Seating a nanobody on a mixed helical surface of a Clostridium FCD domain

Helical surfaces are awkward places to bind. This one mixes greasy side chains with acids and bases, so a binder has to cover the nonpolar parts while finding partners for the charges between them. A side chain that suits one patch can be wrong a few atoms away. The target is an FCD domain-containing protein from Clostridium; domains of this kind often serve as the ligand-sensing part of bacterial transcription regulators. The binder is a nanobody, a single antibody domain that reaches its target mainly through three loops, CDR1, CDR2 and CDR3.

All structures and effects here are computed: they reflect how a structure prediction model judges the interface, and no experiment has confirmed them. Whether any of these designs really binds is unknown.

The target sequence: MNLYEMTKNEVLEMEYNKLNKQMQEIWNQQLKNPNGWTKTKFERVIAEHKVAIMDAIWTGKIIDDKVLNDYSDIQERFKKEIGENKNIKYKF
The starting nanobody: QVKLQESGGGLVQPGESLTLSCAVSVRISDDWVVGWYRQAPGKQREMVASIYGADILIYLDSVKGRFTVSRDNTKNTVKLQMNSLKPEDTAIYYCNARLTSGSSPRRYWGQGTQVTVSS

A model of the two together, with the target as the first chain:
Amino acid sequence: MNLYEMTKNEVLEMEYNKLNKQMQEIWNQQLKNPNGWTKTKFERVIAEHKVAIMDAIWTGKIIDDKVLNDYSDIQERFKKEIGENKNIKYKF
Amino acid sequence: QVKLQESGGGLVQPGESLTLSCAVSVRISDDWVVGWYRQAPGKQREMVASIYGADILIYLDSVKGRFTVSRDNTKNTVKLQMNSLKPEDTAIYYCNARLTSGSSPRRYWGQGTQVTVSS
Repeated sequence: MNLYEMTKNEVLEMEYNKLNKQMQEIWNQQLKNPNGWTKTKFERVIAEHKVAIMDAIWTGKIIDDKVLNDYSDIQERFKKEIGENKNIKYKF
Repeated sequence: QVKLQESGGGLVQPGESLTLSCAVSVRISDDWVVGWYRQAPGKQREMVASIYGADILIYLDSVKGRFTVSRDNTKNTVKLQMNSLKPEDTAIYYCNARLTSGSSPRRYWGQGTQVTVSS
């Protein structure tokens, strides 16, 4: 399953499940106010997810609205390409 | 094979400018995504600036207004103009190119060029 097919919550859950038990406990304790390692990890996971989505849009993929709705900045910056990808695929 | 070669790094003082250049061994076209990443010692690699097509420019928030990414398709080069450099910009800077056609995107990295901003 490609990153661009996953919601933000699904990607975060996937990354959480890769952690050992001790790190999972730290993650859970810091969900509302991440600091240190946890803040860096969240930021990196989100940045990688956004890159995967932008690359997918650029290469003609159709992104589910549930995924796009996580990132309004991507929706605005790539509004033309998102619309063009839907038209080229003729799914409507 | 696609090869990328960075140049233009060096040692500078805070507030100074540098221009990084990346020579790409093949013709860059609109289906390439090109840009710059950096990695400081002990830290994770981070995207600094990327160009999607002709005019979609994406920047790391901390460099917006100071750095400008561009490409020259006639010379097959990608450039990063770095102004108002700060010690926190110290890192190895890597050129990146991604050909995103087909089912498996291919990523290409340069060897990196060191930028050091003295404190």

Numbering simply runs along each chain and does not follow an antibody scheme. On the target, the nonpolar side of the site includes V51, M54, W58, I74 and F92. Among them sit the acids E43, D55 and D73 and the bases K41, K50 and R77. Each variant below is compared with the current lead, the best design up to that point.

The first variant combines I56M in CDR2 with S103R in CDR3. The model cannot place the starting nanobody reliably, so there are no dependable contacts for I56 or S103. I56M swaps a branched nonpolar side chain for a longer, more flexible one, while S103R adds a positive charge. The pair is predicted to improve binding by a large margin, and I56M/S103R becomes the current lead. M56 now lies against the target's M54, I74 and R77, whereas R103 finds no lasting partner. Methionine's flexible reach probably suits this patch, but the two mutations arrive together, so the gain can't be assigned to either.

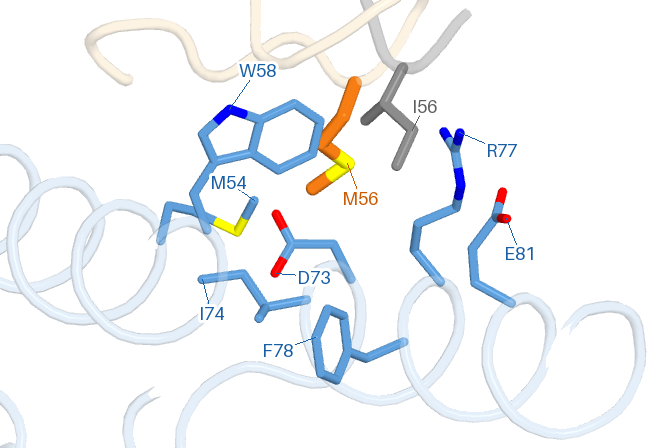
Close-up of I56M near the target's M54, W58, D73, I74, R77, F78 and E81, with the old side chain in gray, the new one in orange and the target's residues in blue. These views use one predicted model apiece and draw its polar contacts as dashes; the text counts only contacts that most of the models share.

T100W changes CDR3. In the current lead, T100 hydrogen-bonds to the target's W58 and also rests against W58 and T59. Tryptophan would bring a broad aromatic surface to the same spot. The variant is predicted to impair binding severely, and the lead stays as it was. The model no longer settles on a dependable placement, so there are no new contacts to read, and the cause remains open.

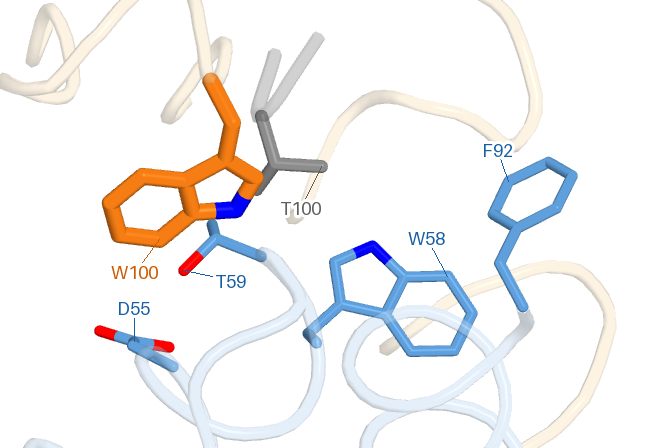
Close-up of T100W with the target's D55, W58, T59 and F92.

Next come two tyrosines at once, D31Y in CDR1 and G53Y in CDR2. Both D31 and G53 make only slight contact with the target's W58, so on paper there is room to gain aromatic contact. Together they are predicted to weaken binding greatly, and the lead is unchanged. The nanobody's placement becomes unreliable. Two bulky side chains may crowd the area around W58, though this variant can't say which one matters more.

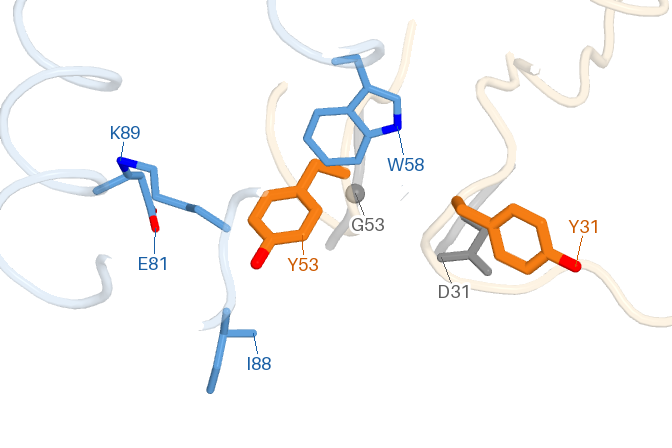
G53Y and D31Y laid onto the earlier design's pose, with the target's W58, E81, I88 and K89.

M56Q tests the CDR2 methionine that lies against the target's M54, I74 and R77. Glutamine is similar in length but ends in a polar amide. This variant is predicted to bind far less well, and M56 stays in the lead. No trustworthy contacts remain for Q56. Since length hardly changes, polarity is the likelier problem: an amide gives up water to sit beside M54 and I74 and gains little in return.

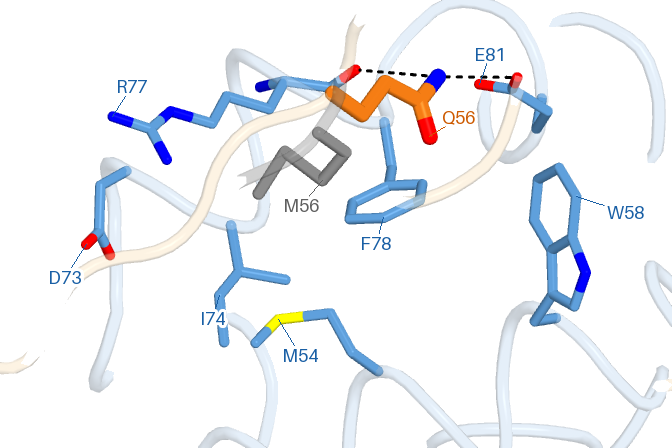
Close-up of M56Q with the target's M54, W58, D73, I74, R77, F78 and E81.

G53Y now appears alone, without D31Y. G53, in CDR2, has no side chain beyond a hydrogen and just grazes the target's W58. The predicted effect is again a large impairment, and the lead keeps its glycine. The model gives no reliable pose for Y53. So this mutation is harmful by itself in the model, perhaps because the loop has no space here for a large side chain. What D31Y does alone is still unknown.

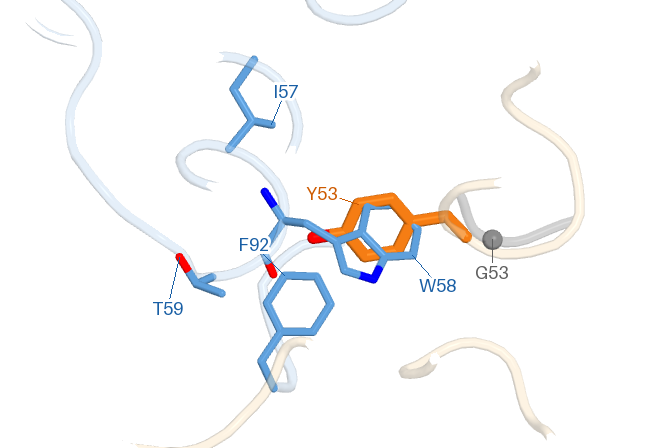
G53Y laid onto the earlier design's pose, with the target's I57, W58, T59 and F92.

Y52H alters another CDR2 residue. Y52 lies against the target's M54, D55 and W58 and also hydrogen-bonds to D55, so it serves greasy and polar neighbors at once. Histidine keeps an aromatic ring, but a smaller one without the hydroxyl. Binding is predicted to suffer badly, and Y52 stays. With no dependable pose for H52, the reason has to be inferred: histidine probably can't match tyrosine's combination of a broad ring and a hydroxyl.

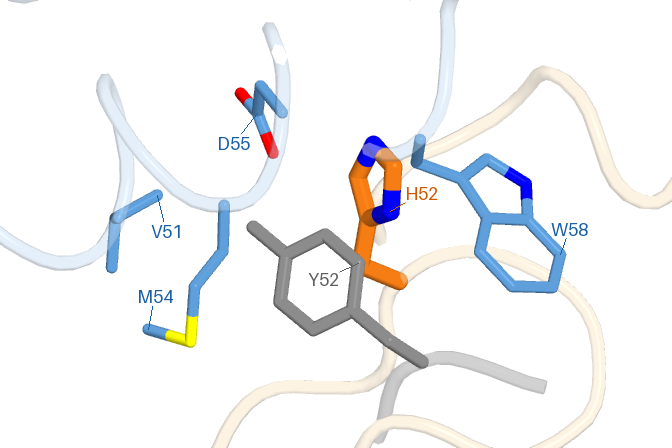
Close-up of Y52H with the target's V51, M54, D55 and W58.

V33F enlarges a CDR1 side chain that rests against the target's W58. Does a second aromatic ring help here? The model says no: the variant is predicted to impair binding strongly, and valine remains in the lead. F33 has no trustworthy contacts to describe. The likeliest difficulty is size, since phenylalanine needs much more room than valine beside W58.

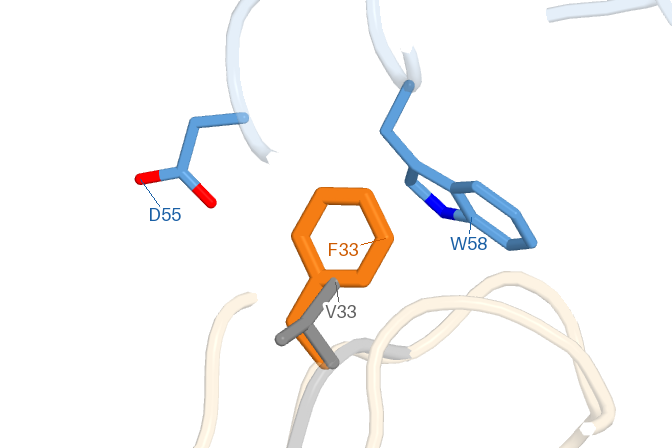
V33F laid onto the earlier design's pose, with the target's D55 and W58.

R98G/R107L removes two positive charges from CDR3. In the current lead, both R98 and R107 form salt bridges with the target's D55. The double variant is predicted to lose a great deal of binding, so both arginines stay. The pose is no longer dependable. Leaving D55 without these positive partners is a plausible cause, but the pair doesn't show whether one arginine matters more than the other.

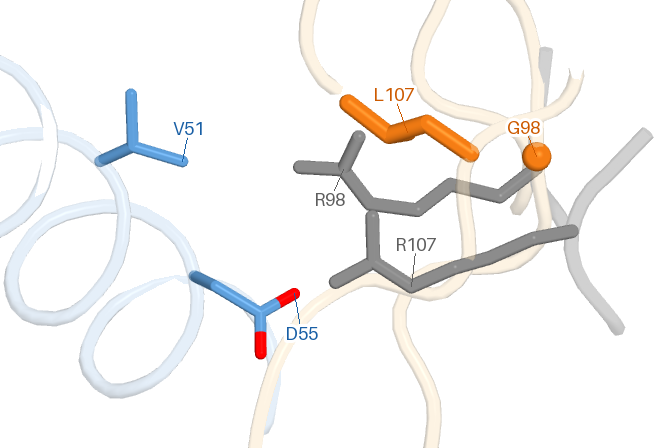
Close-up of R98G and R107L with the target's V51 and D55.

D30N is a small change in CDR1: nearly the same shape, but without the negative charge. D30 makes only faint contact with the target's W58. The variant is predicted to improve binding clearly, and I56M/S103R/D30N becomes the current lead. N30 touches W58 just as faintly, and elsewhere the binder's D61 gives up its packing against the target's E43. The contacts therefore don't explain the gain.

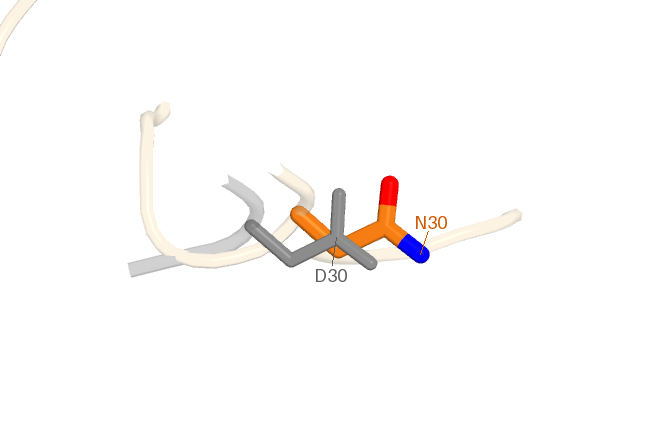
Close-up of D30N, where no target residue is close enough to be drawn.

T100W comes up again, this time with N30 in the background. T100 still hydrogen-bonds to the target's W58 and rests against it. Now the mutation is predicted to improve binding clearly, and the current lead becomes I56M/S103R/D30N/T100W. W100 gives up the hydrogen bond but lies against D55, W58 and T59. Elsewhere, the binder's Q44 hydrogen-bonds to K41, and D61 packs against E43 and bonds to it through its backbone. A wide aromatic surface beside W58 probably helps. Why it needs N30 rather than D30 is not visible in the contacts.

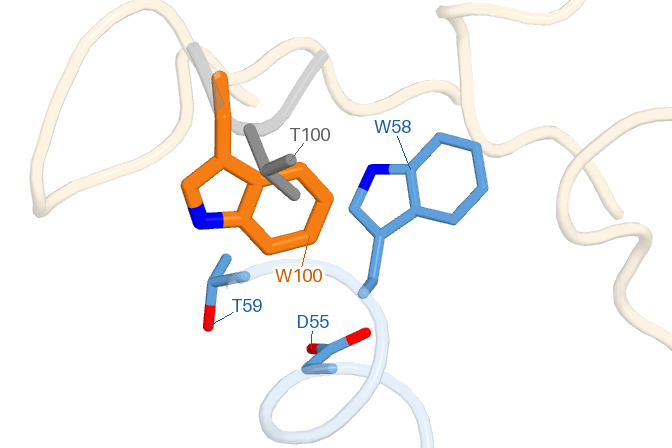
Close-up of T100W with the target's D55, W58 and T59.

G53R/I58V changes two CDR2 positions. G53 lightly touches the target's W58 and F92, while I58 packs against K50, V51 and M54. Arginine adds length and charge; valine trims the isoleucine slightly. The pair is predicted to impair binding severely, and the lead stands. Neither new residue has a dependable pose. Bulk at position 53 may well contribute, as it did with tyrosine, but the share due to I58V can't be separated.

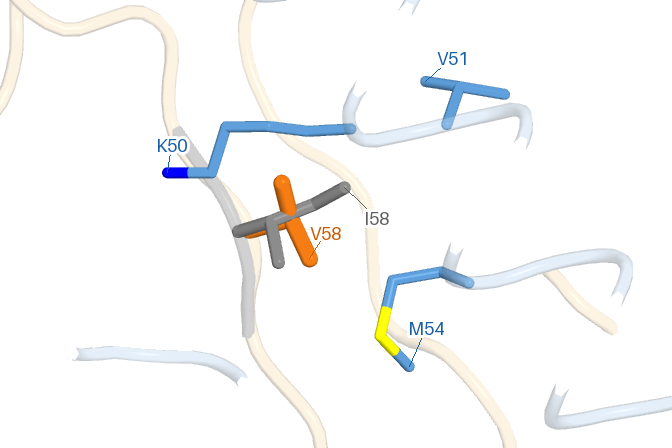
I58V laid onto the earlier design's pose, with the target's K50, V51 and M54.

Y52R/R98Y places an arginine in CDR2 and a tyrosine in CDR3. In the current lead, Y52 packs against the target's M54, D55, W58 and F92 and hydrogen-bonds to D55, while R98 forms a salt bridge with D55. Could the two kinds of side chain trade places? Predicted binding falls sharply, and both original residues stay. No reliable contacts replace the old ones. The exchange probably gives up aromatic cover at 52 and charge pairing at 98, though their separate costs are hidden.

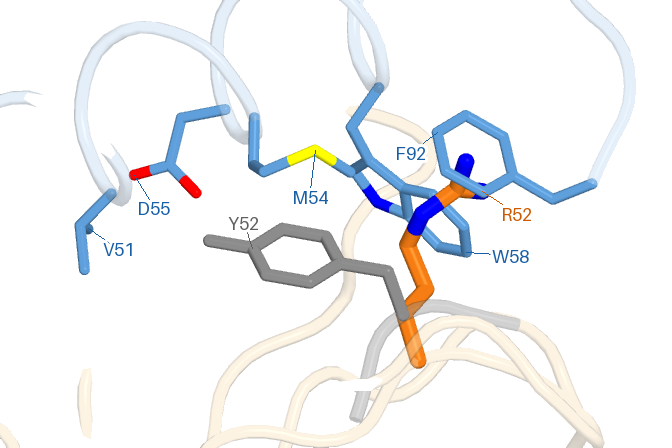
Y52R laid onto the earlier design's pose, with the target's V51, M54, D55, W58 and F92.

R98S takes on the CDR3 arginine by itself, replacing the salt bridge to the target's D55 with a short, uncharged side chain. It is predicted to impair binding by a large margin, and R98 remains. S98 has no trustworthy placement. Here the result does belong to position 98, and the simplest reading is that serine can't supply the positive charge that D55 attracts.

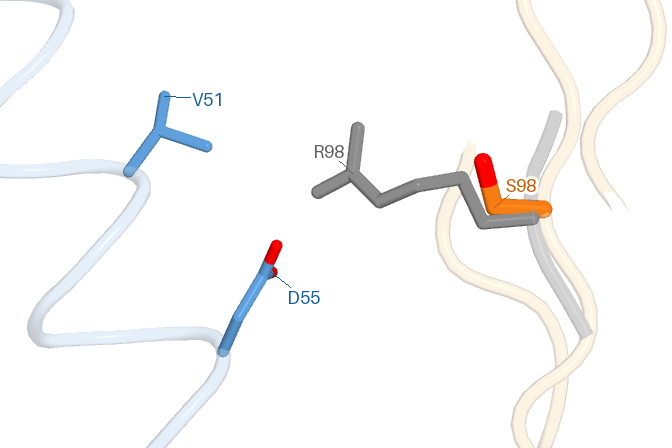
R98S laid onto the earlier design's pose, with the target's V51 and D55.

M56T returns to the CDR2 methionine, which now packs against the target's F92 as well as M54, I74 and R77. Threonine is shorter, branched and partly polar. The variant is predicted to bind much more weakly, so the lead keeps M56. The model offers no dependable contacts for T56. A shorter, more polar side chain probably covers this largely nonpolar patch poorly.

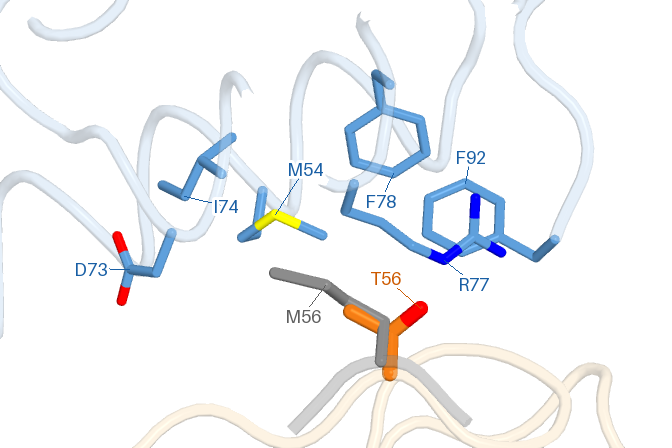
M56T laid onto the earlier design's pose, with the target's M54, D73, I74, R77, F78 and F92.

V33T keeps the size of the CDR1 valine almost unchanged but adds a hydroxyl. V33 packs against the target's W58. This variant is predicted to impair binding, clearly though less drastically than V33F did, and valine stays. T33 now only grazes W58. The binder's Y52 gains a hydrogen bond to the backbone of V51 but leaves F92, and D61 loses both its packing and its backbone hydrogen bond with E43. With size nearly constant, the added polarity next to W58 is the likely cause.

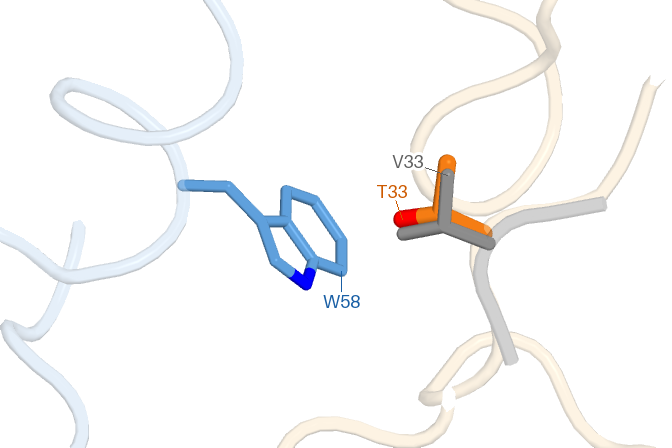
Close-up of V33T with the target's W58.

Y52N/M56W shrinks one CDR2 side chain and enlarges another. Y52 packs against the target's M54, D55, W58 and F92 and hydrogen-bonds to D55; M56 covers M54, I74, R77 and F92. The double variant is predicted to impair binding severely, leaving the lead in place. This time the new contacts can be read. N52 reaches only M54 and W58, while W56 packs against M54, I57, I74 and R77. The binder's A54 gains a backbone hydrogen bond to R77, but V33 leaves W58, Q44 loses its bond to K41, and the binder's D55 loses its salt bridge with R77. Asparagine is probably too small to replace tyrosine's cover, though M56W may share the blame.

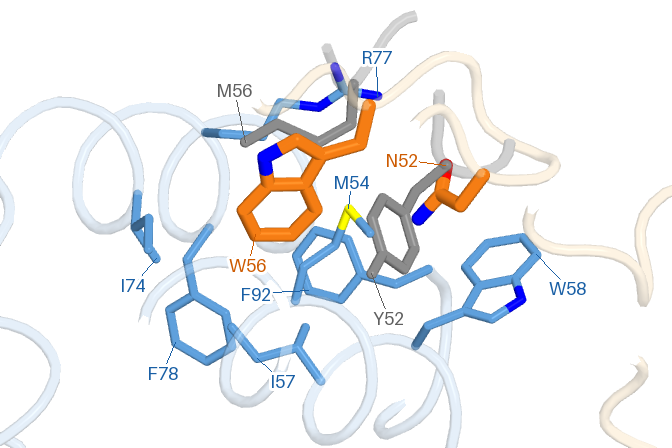
Close-up of M56W and Y52N with the target's M54, I57, W58, I74, R77, F78 and F92.

W100Y exchanges one CDR3 aromatic for another. W100 lies against the target's D55, W58 and T59, and tyrosine offers a smaller ring with a hydroxyl. Predicted binding is about the same, so the lead keeps W100. Y100 packs against the same residues and adds a hydrogen bond to D55. In exchange, Q44 loses its hydrogen bond to K41, and D61 and S62 lose their backbone hydrogen bonds to E43. These gains and losses may roughly cancel.

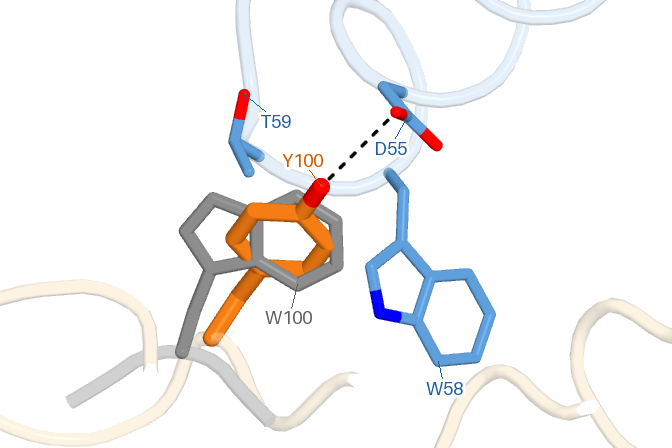
Close-up of W100Y with the target's D55, W58 and T59.

The best design overall is therefore I56M/S103R/D30N/T100W, predicted to bind far better than the starting nanobody and now placed with confidence by the model.

The final nanobody: QVKLQESGGGLVQPGESLTLSCAVSVRISNDWVVGWYRQAPGKQREMVASIYGADMLIYLDSVKGRFTVSRDNTKNTVKLQMNSLKPEDTAIYYCNARLWSGRSPRRYWGQGTQVTVSS

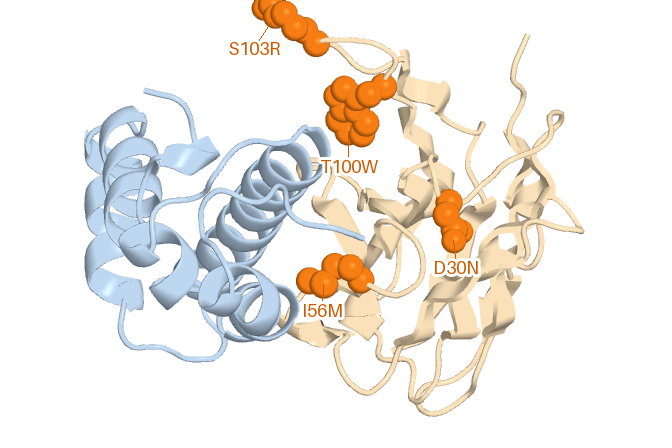
The whole final complex, with the target in pale blue, the binder in pale orange, and the side chains that differ from the start as orange spheres.

What does this target want from a binder? The predictions favor a nonpolar, aromatic core with charges placed precisely around it. At position 56, they favor methionine against M54, I74, R77 and F92. Glutamine and threonine each do badly there, while tryptophan was tried only alongside Y52N. At 52, tyrosine covers the nonpolar surface and hydrogen-bonds to D55. Histidine alone is a poor substitute, and arginine and asparagine fail only in pairs, so their own effects are less certain.

Beside W58, position 33 favors a small, nonpolar valine: phenylalanine is probably too large and threonine too polar. Position 100 favors a broad aromatic, with tryptophan and tyrosine about equal, but only in the N30 background; with D30, tryptophan is predicted to hurt. N30 itself is favored for reasons the contacts don't show.

D55 calls for a positive partner, and R98 is the clearest one, since losing it alone is costly in the model. R107 was removed only together with R98, so its own value is open. Position 53 is best left as glycine: tyrosine alone is harmful, and arginine fares badly alongside I58V.

Around this core, the final model shows the binder's D55 paired with R77, K64 paired with D73 though uncomfortably near K50, and D61 and S62 bonded to E43. None of these was mutated, so they are contacts worth preserving rather than proven needs. The separate effects of S103R, D31Y and I58V also remain unknown. What the predictions advise against is polarity at 56 or 33, bulk at 53 or 33, and the loss of positive charge at 98.